Researcher: The target is an Immunity protein 30 domain-containing protein from Bacillota.

Target sequence: MFKELDNLLSAETTVDSWYDDGCVIASEILSEFSSSDWDILSNQVLSKPIEWQRKIAYCLDNKCSVHELNILISLLSTNDEELFEICIDTLRSYSSQESKNMILDNPQILQRVNDLLPTASIPVRKMLEDFLAKIRS

Starting minibinder: SELEKIYRDAAEFIRFIKQRRYHQIAKKFLEKIIENNGNVEAMLDIARELRKVVEELEEEAENEQEKLSIENLYLLVDFLEEEFTEILKRQ

Folding the sequences together gives this model.
Amino acid sequence: MFKELDNLLSAETTVDSWYDDGCVIASEILSEFSSSDWDILSNQVLSKPIEWQRKIAYCLDNKCSVHELNILISLLSTNDEELFEICIDTLRSYSSQESKNMILDNPQILQRVNDLLPTASIPVRKMLEDFLAKIRS
Amino acid sequence: SELEKIYRDAAEFIRFIKQRRYHQIAKKFLEKIIENNGNVEAMLDIARELRKVVEELEEEAENEQEKLSIENLYLLVDFLEEEFTEILKRQ
């Protein structure tokens, strides 16, 4: 299953095509992941190109599992602001207290969100504020 | 221009709408708004039509992803109505 995901994420796609169709296909592949597939993904995700990372970050709320959350948390260390924003947006789907506690165990995440607020575009600022409201509730 | 910035921000809001059906609806409404460039009263009417659609979708929403997408749709509509209303007040 990982090889199928890697092939999908490595293919050239437009942003609109990914949001419209590609993420649905990725979510179907992720639904079939074994523990071995998750291990391979976890070990390789940070070595992948930035576009690969942005594509998967958008889709890591399929089941909001611990596997998906751990990958998102590892991606949040990125220097790429667009990837960081995608990860925060995806984390908004994680509503369980366990997930919130895992996110809060990484206080640099909230610090970086707060640092982005003054310069964010209106849509990004609204998304970041919603994230902060939800994580602290 | 001011309208072009509004279109770009609206498109960015739409990126945060992950439920596929809701995403496509929002895209169609933004396309209608852009086609009415220069007629801000028509744009505001179209944004109000989108709000009615979002209210209907909200009644059908069952899971958390759908509910989050509804919240993001309301953010989009609130943004559009506020921006277009402000333009009309200055005219």

All structures and binding outcomes here are computed, not measured.

The first trial puts leucine in place of the binder's Phe79, which rests against target Ile122. This would impair recognition of the target. True?

Modeller: True, predicted recognition is impaired. Leucine only grazes Ile122, probably because it lacks the ring's reach from helix 4. Phe79 stays.

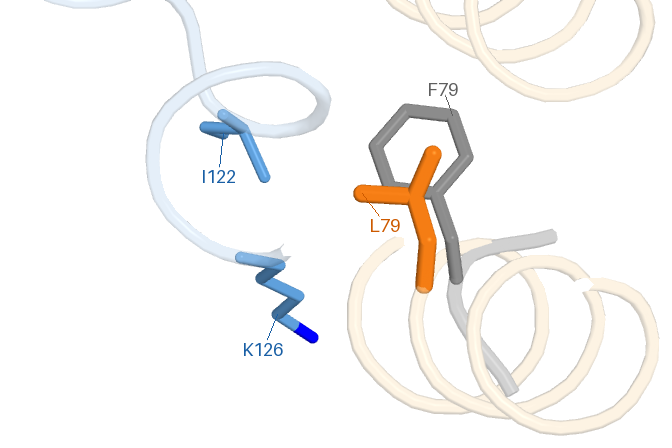
Leucine (orange) in place of binder Phe79 (gray), with target Ile122 and Lys126 in blue. Here and below, any dashes link polar atoms that lie close in one sampled model; only those that persist from model to model count as bonds in the text.

Researcher: On binder helix 1, Phe16 lies against target Asp89, Pro123, Val124 and Met127. Sort leucine in its place into one of three bins: stronger binder, weaker binder, or no change.

Modeller: A much weaker binder, as modelled. Leucine still meets Asp89 and Met127 but loses Pro123 and Val124. Spanning this largely nonpolar patch seems to take a broader side chain, so Phe16 remains.

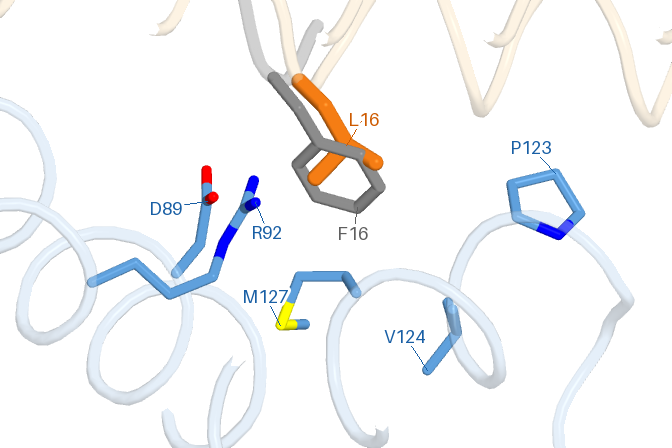
Leucine in place of binder Phe16, with target Asp89, Pro123, Val124 and Met127.

Researcher: Leu75, on binder helix 4, only brushes target Lys126. Tell me whether phenylalanine in its place leaves binding better or worse.

Modeller: Better, by prediction. The ring settles against target Lys126 and Asp130, plausibly covering the carbon portions of those charged side chains. Phe75 becomes part of the best design so far.

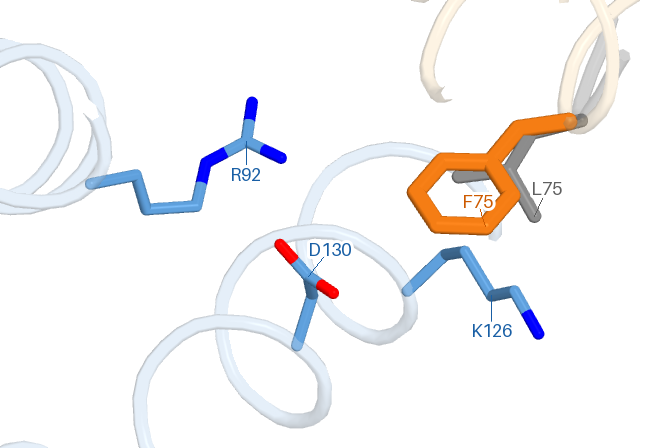
Phenylalanine in place of binder Leu75, with target Arg92, Lys126 and Asp130.

Researcher: Phe13, on binder helix 1, nestles against target Ile122, Pro123 and Lys126. Does glutamate in its place weaken or strengthen the association?

Modeller: It greatly weakens the predicted association. No reliable bound arrangement emerges, so there are no new contacts to describe. A likely cost is putting a charge, which prefers water, against nonpolar Ile122 and Pro123. Phe13 is kept.

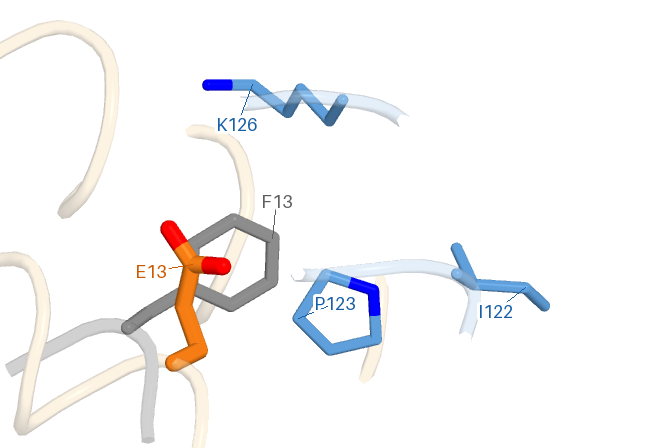
Glutamate in place of binder Phe13, with target Ile122, Pro123 and Lys126.

Researcher: Does threonine in place of the binder's Phe75, which touches target Lys126 and Asp130, impair binding?

Modeller: No, computed binding is left about intact. Threonine keeps the Lys126 contact and gives up Asp130, which suggests that neither a ring nor the Asp130 contact is essential in this design. With no clear gain, Phe75 stays.

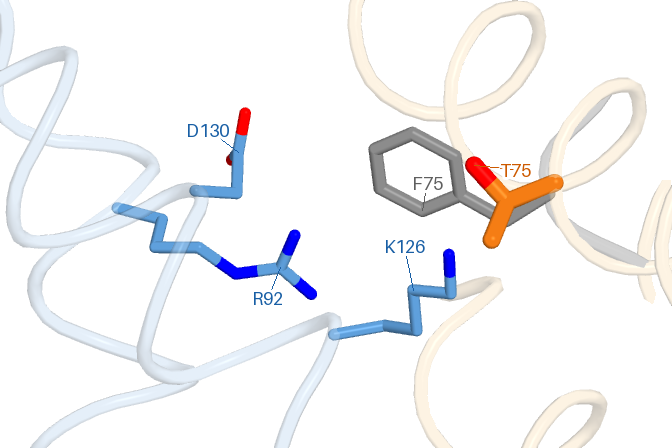
Threonine in place of binder Phe75, with target Arg92, Lys126 and Asp130.

Researcher: Aspartate in place of the binder's Phe13, the ring against target Ile122, Pro123 and Lys126, would impair recognition. True?

Modeller: True, predicted recognition is severely impaired, and the substitution is dropped. As with glutamate, the binder cannot be placed on the target with confidence. Any attraction to Lys126 apparently fails to repay the loss of nonpolar contact.

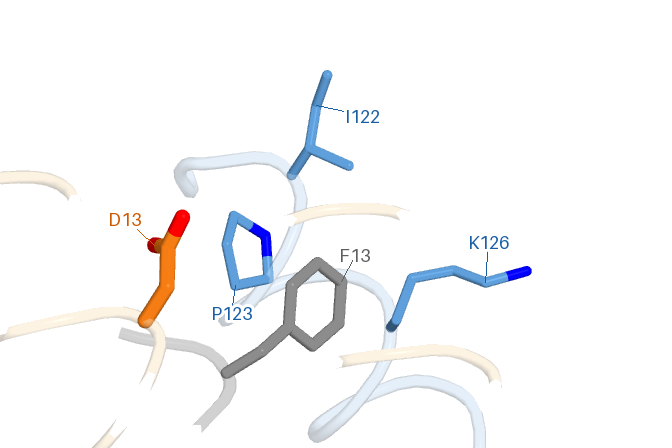
Aspartate in place of binder Phe13, with target Ile122, Pro123 and Lys126.

Researcher: Take leucine in place of that same Phe13, facing target Ile122, Pro123 and Lys126. Stronger binder, weaker binder, or no change?

Modeller: Weaker in the prediction, though less drastically than with the acids. Leucine holds only Pro123. Nearby, binder Asp9 gains contact with target Ser121, binder Glu12 trades Pro123 for Val124, and binder Phe16 leaves Pro123 and Val124 while gaining Glu85. Nonpolar character seems to help, but the ring may be needed to seat helix 1. Phe13 remains.

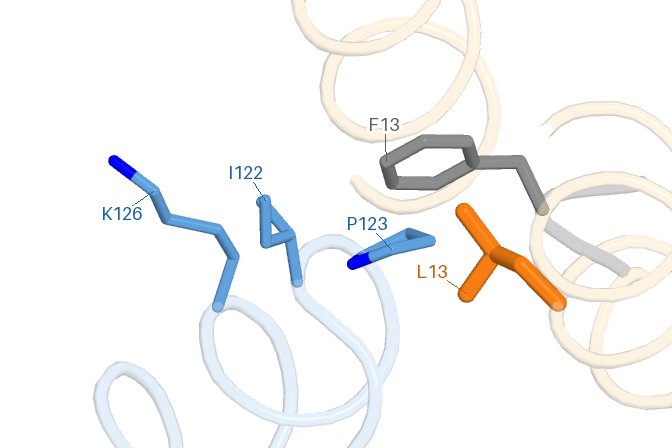
Leucine in place of binder Phe13, with target Ile122, Pro123 and Lys126.

Researcher: Asn72, on binder helix 4, hydrogen-bonds to target Arg92. Does tryptophan in its place weaken or strengthen the association?

Modeller: It sharply weakens the modelled association. Tryptophan presses against target Arg92, Lys126 and Met127, but the hydrogen bond goes. Binder Lys18, Leu68 and Phe75 also lose their packing against target Tyr58, Arg92 and Asp130, respectively. The bulky ring probably pushes other parts of the interface out of position. Asn72 stays.

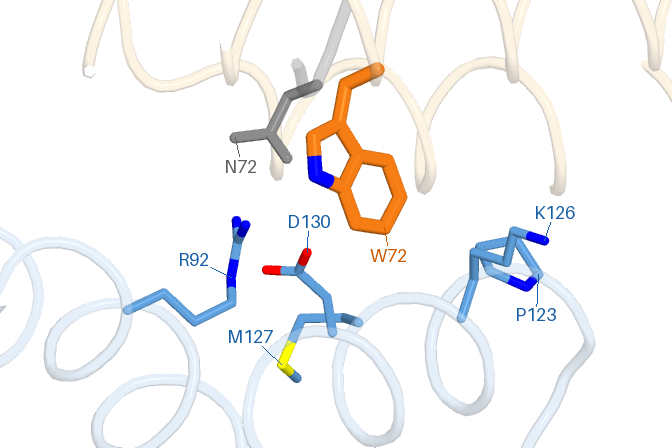
Tryptophan in place of binder Asn72, with target Arg92, Lys126, Met127 and Asp130.

Researcher: Leu68, also on binder helix 4, sits against target Arg92 and Ser93. Does arginine in its place bind better or worse than the best design so far?

Modeller: Neither; predicted binding looks about equal. Arginine forms a salt bridge with target Asp61 and a hydrogen bond to Ser93. These may only offset the lost packing and the cost of pinning down a flexible side chain. Leu68 is retained.

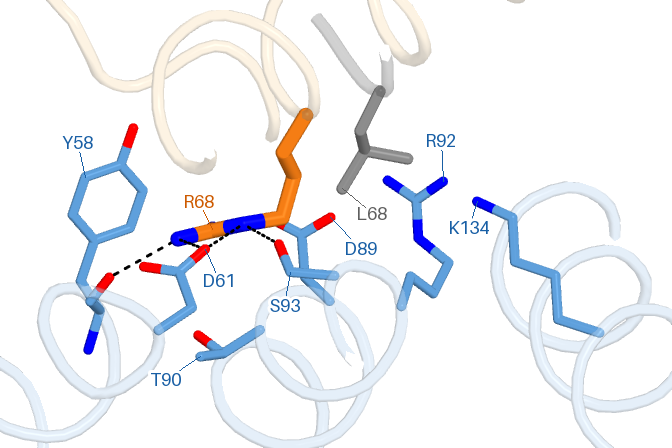
Arginine in place of binder Leu68, with target Asp61, Arg92 and Ser93.

Researcher: On binder helix 2, Arg20 hydrogen-bonds to the backbone of target Asp20 and forms a salt bridge with target Asp21. Does lysine in its place weaken or strengthen the association?

Modeller: It is expected to do neither. Lysine makes the same interactions, although binder Gln24 loses its hydrogen bond to target Asp20. Either positive side chain appears to suit this acidic spot, and Arg20 stays.

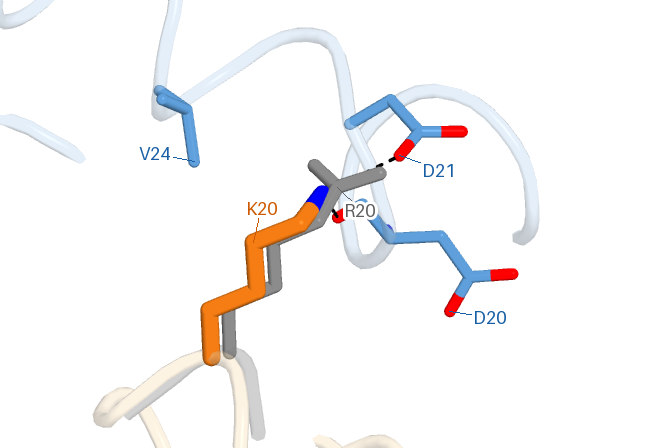
Lysine in place of binder Arg20, with target Asp20, Asp21 and Val24.

Researcher: Does asparagine in place of Gln24, which hydrogen-bonds from binder helix 2 to target Asp20, impair binding?

Modeller: No, modelled binding is essentially intact. The shorter amide makes no lasting contact with the target, and binder Phe75 loses touch with target Lys126. The Gln24 hydrogen bond probably adds little, perhaps because water can replace it. The substitution is not carried forward.

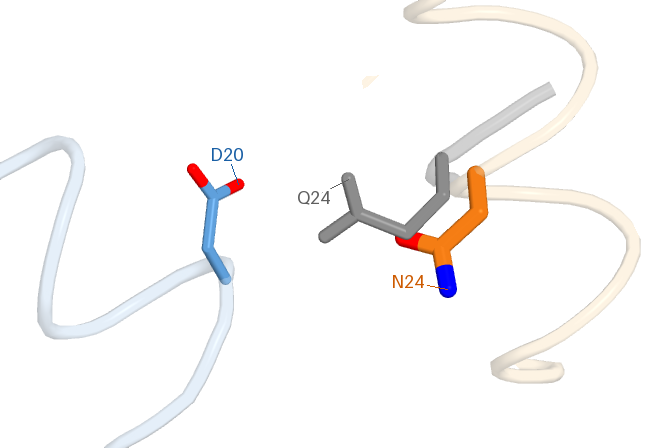
Asparagine in place of binder Gln24, with target Asp20.

Researcher: In the best design so far, His23 on binder helix 2 hydrogen-bonds to target Asp20. Arginine in its place would impair recognition. True?

Modeller: Not true; predicted recognition improves. Arginine forms a salt bridge with Asp20, lies along target Tyr19 and hydrogen-bonds to that tyrosine's backbone. Its length and positive charge likely let it engage the acid and its aromatic neighbour together. Arg23 joins Phe75 in the best design so far.

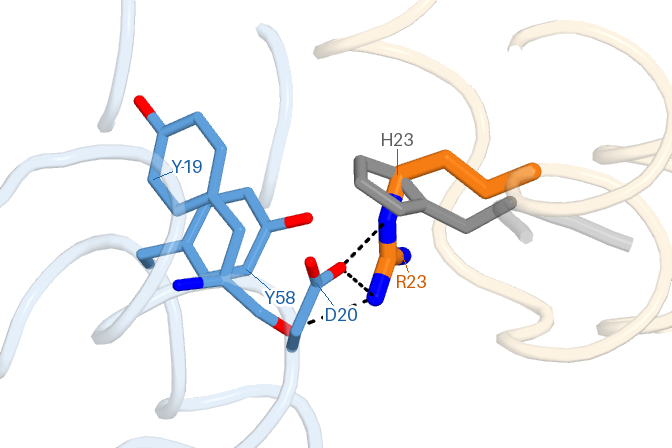
Arginine in place of binder His23, with target Tyr19, Asp20 and Tyr58.

Researcher: Sort glutamine in place of the binder's Asn72, the hydrogen-bond partner of target Arg92: stronger binder, weaker binder, or no change.

Modeller: No appreciable change is predicted. Glutamine preserves the hydrogen bond, though binder Leu68 slips off Arg92. Set beside tryptophan, this suggests that the position suits a modest polar side chain, with some latitude in length. Asn72 remains.

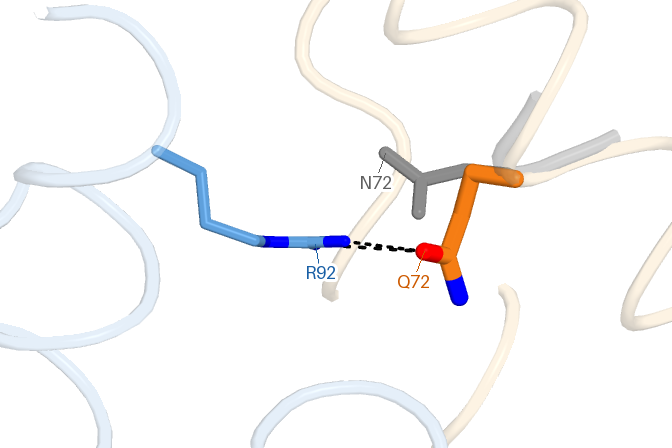
Glutamine in place of binder Asn72, with target Arg92.

Researcher: Binder Leu68 now leans on target Arg92. Tell me whether glutamate in its place leaves binding better or worse.

Modeller: Neither; computed binding is about level. Glutamate hydrogen-bonds to target Ser93. Elsewhere, binder Arg20 gains packing against target Asp20, and binder Lys27 gains a salt bridge with target Asp16. Since leucine and both charges fare alike, position 68 looks permissive. Leu68 stays.

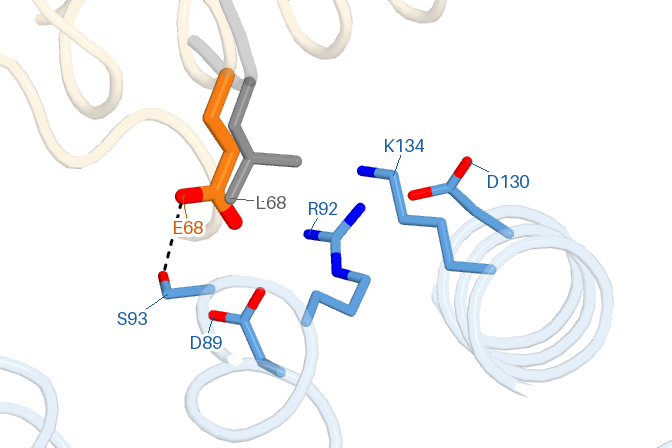
Glutamate in place of binder Leu68, with target Asp89, Arg92 and Ser93.

Researcher: Glu12, on binder helix 1, hydrogen-bonds to target Ser121, touches Pro123 and sits near the similarly charged Glu85. Does histidine in its place impair binding?

Modeller: No, it improves predicted binding. Histidine keeps the Pro123 contact but lacks the Ser121 hydrogen bond, while binder Phe16 loses target Val124 and binder Leu68 loses target Arg92. Relief of the repulsion from Glu85 probably outweighs those losses. His12 is carried forward.

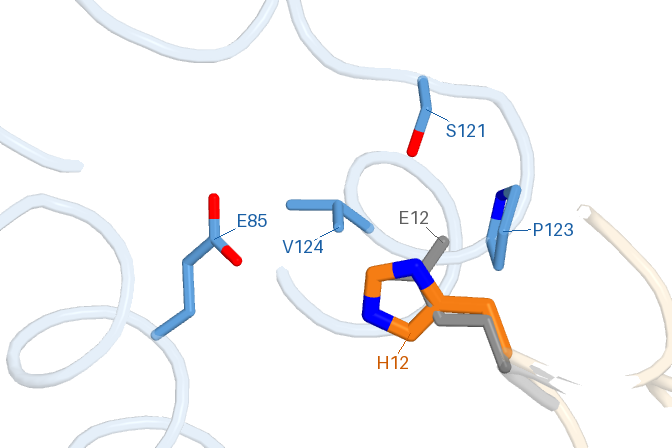
Histidine in place of binder Glu12, with target Glu85, Ser121, Pro123 and Val124.

Researcher: Valine in place of the binder's Phe75, which lies against target Lys126 and Asp130, would impair recognition. True?

Modeller: True, modelled recognition is badly impaired, so Phe75 stays. Valine touches target Pro123 and Lys126, and the contacts of helix 1 rearrange. Binder Asp9 and His12 lose Pro123, binder Phe13 trades Ile122 for Val124 and Met127, and binder Arg15 meets target Val15. That shift may be the cost. Size alone is a poor explanation, because the similarly shaped threonine is tolerated, albeit in a design without Arg23 and His12. The contacts do not settle why the two differ.

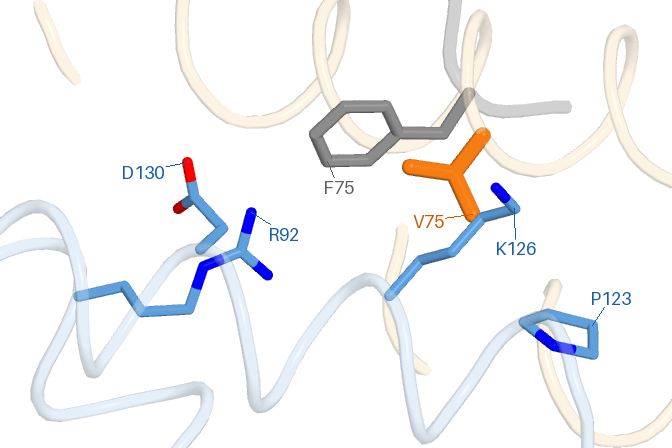
Valine in place of binder Phe75, with target Arg92, Pro123, Lys126 and Asp130.

Researcher: Which design is best overall?

Modeller: The one with histidine in place of Glu12, arginine in place of His23 and phenylalanine in place of Leu75. It is predicted to bind far better than the starting design, and its interface is modelled with confidence.

Final sequence: SELEKIYRDAAHFIRFIKQRRYRQIAKKFLEKIIENNGNVEAMLDIARELRKVVEELEEEAENEQEKLSIENLYFLVDFLEEEFTEILKRQ

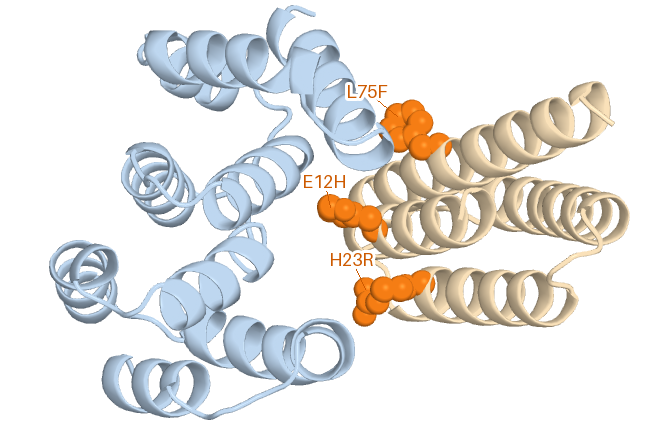
The whole final complex, with the target in pale blue, the binder in pale orange, and binder His12, Arg23 and Phe75 as orange spheres.

Researcher: What does this target want from a binder?

Modeller: The predictions favor aromatic rings against the target helix that carries Ile122, Pro123, Lys126 and Met127. Phenylalanine does better than leucine at binder positions 13, 16, 75 and 79, although threonine roughly matches it at 75 in the design where it is tried.

Around that patch, they favor attention to the target's acids: histidine over glutamate at binder position 12, near target Glu85; arginine at 23, against target Tyr19 and Asp20; and arginine or lysine at 20, beside target Asp21. Binder position 72 suits an amide that hydrogen-bonds to target Arg92. Position 68 accepts varied chemistry, and the hydrogen bond from 24 appears dispensable. Binder Lys18 engages target Tyr58, Asp61 and Thr90, but no trial tests its importance.

The binder changes that the predictions disfavor most are an acid at 13, leucine at 16, tryptophan at 72 and valine at 75.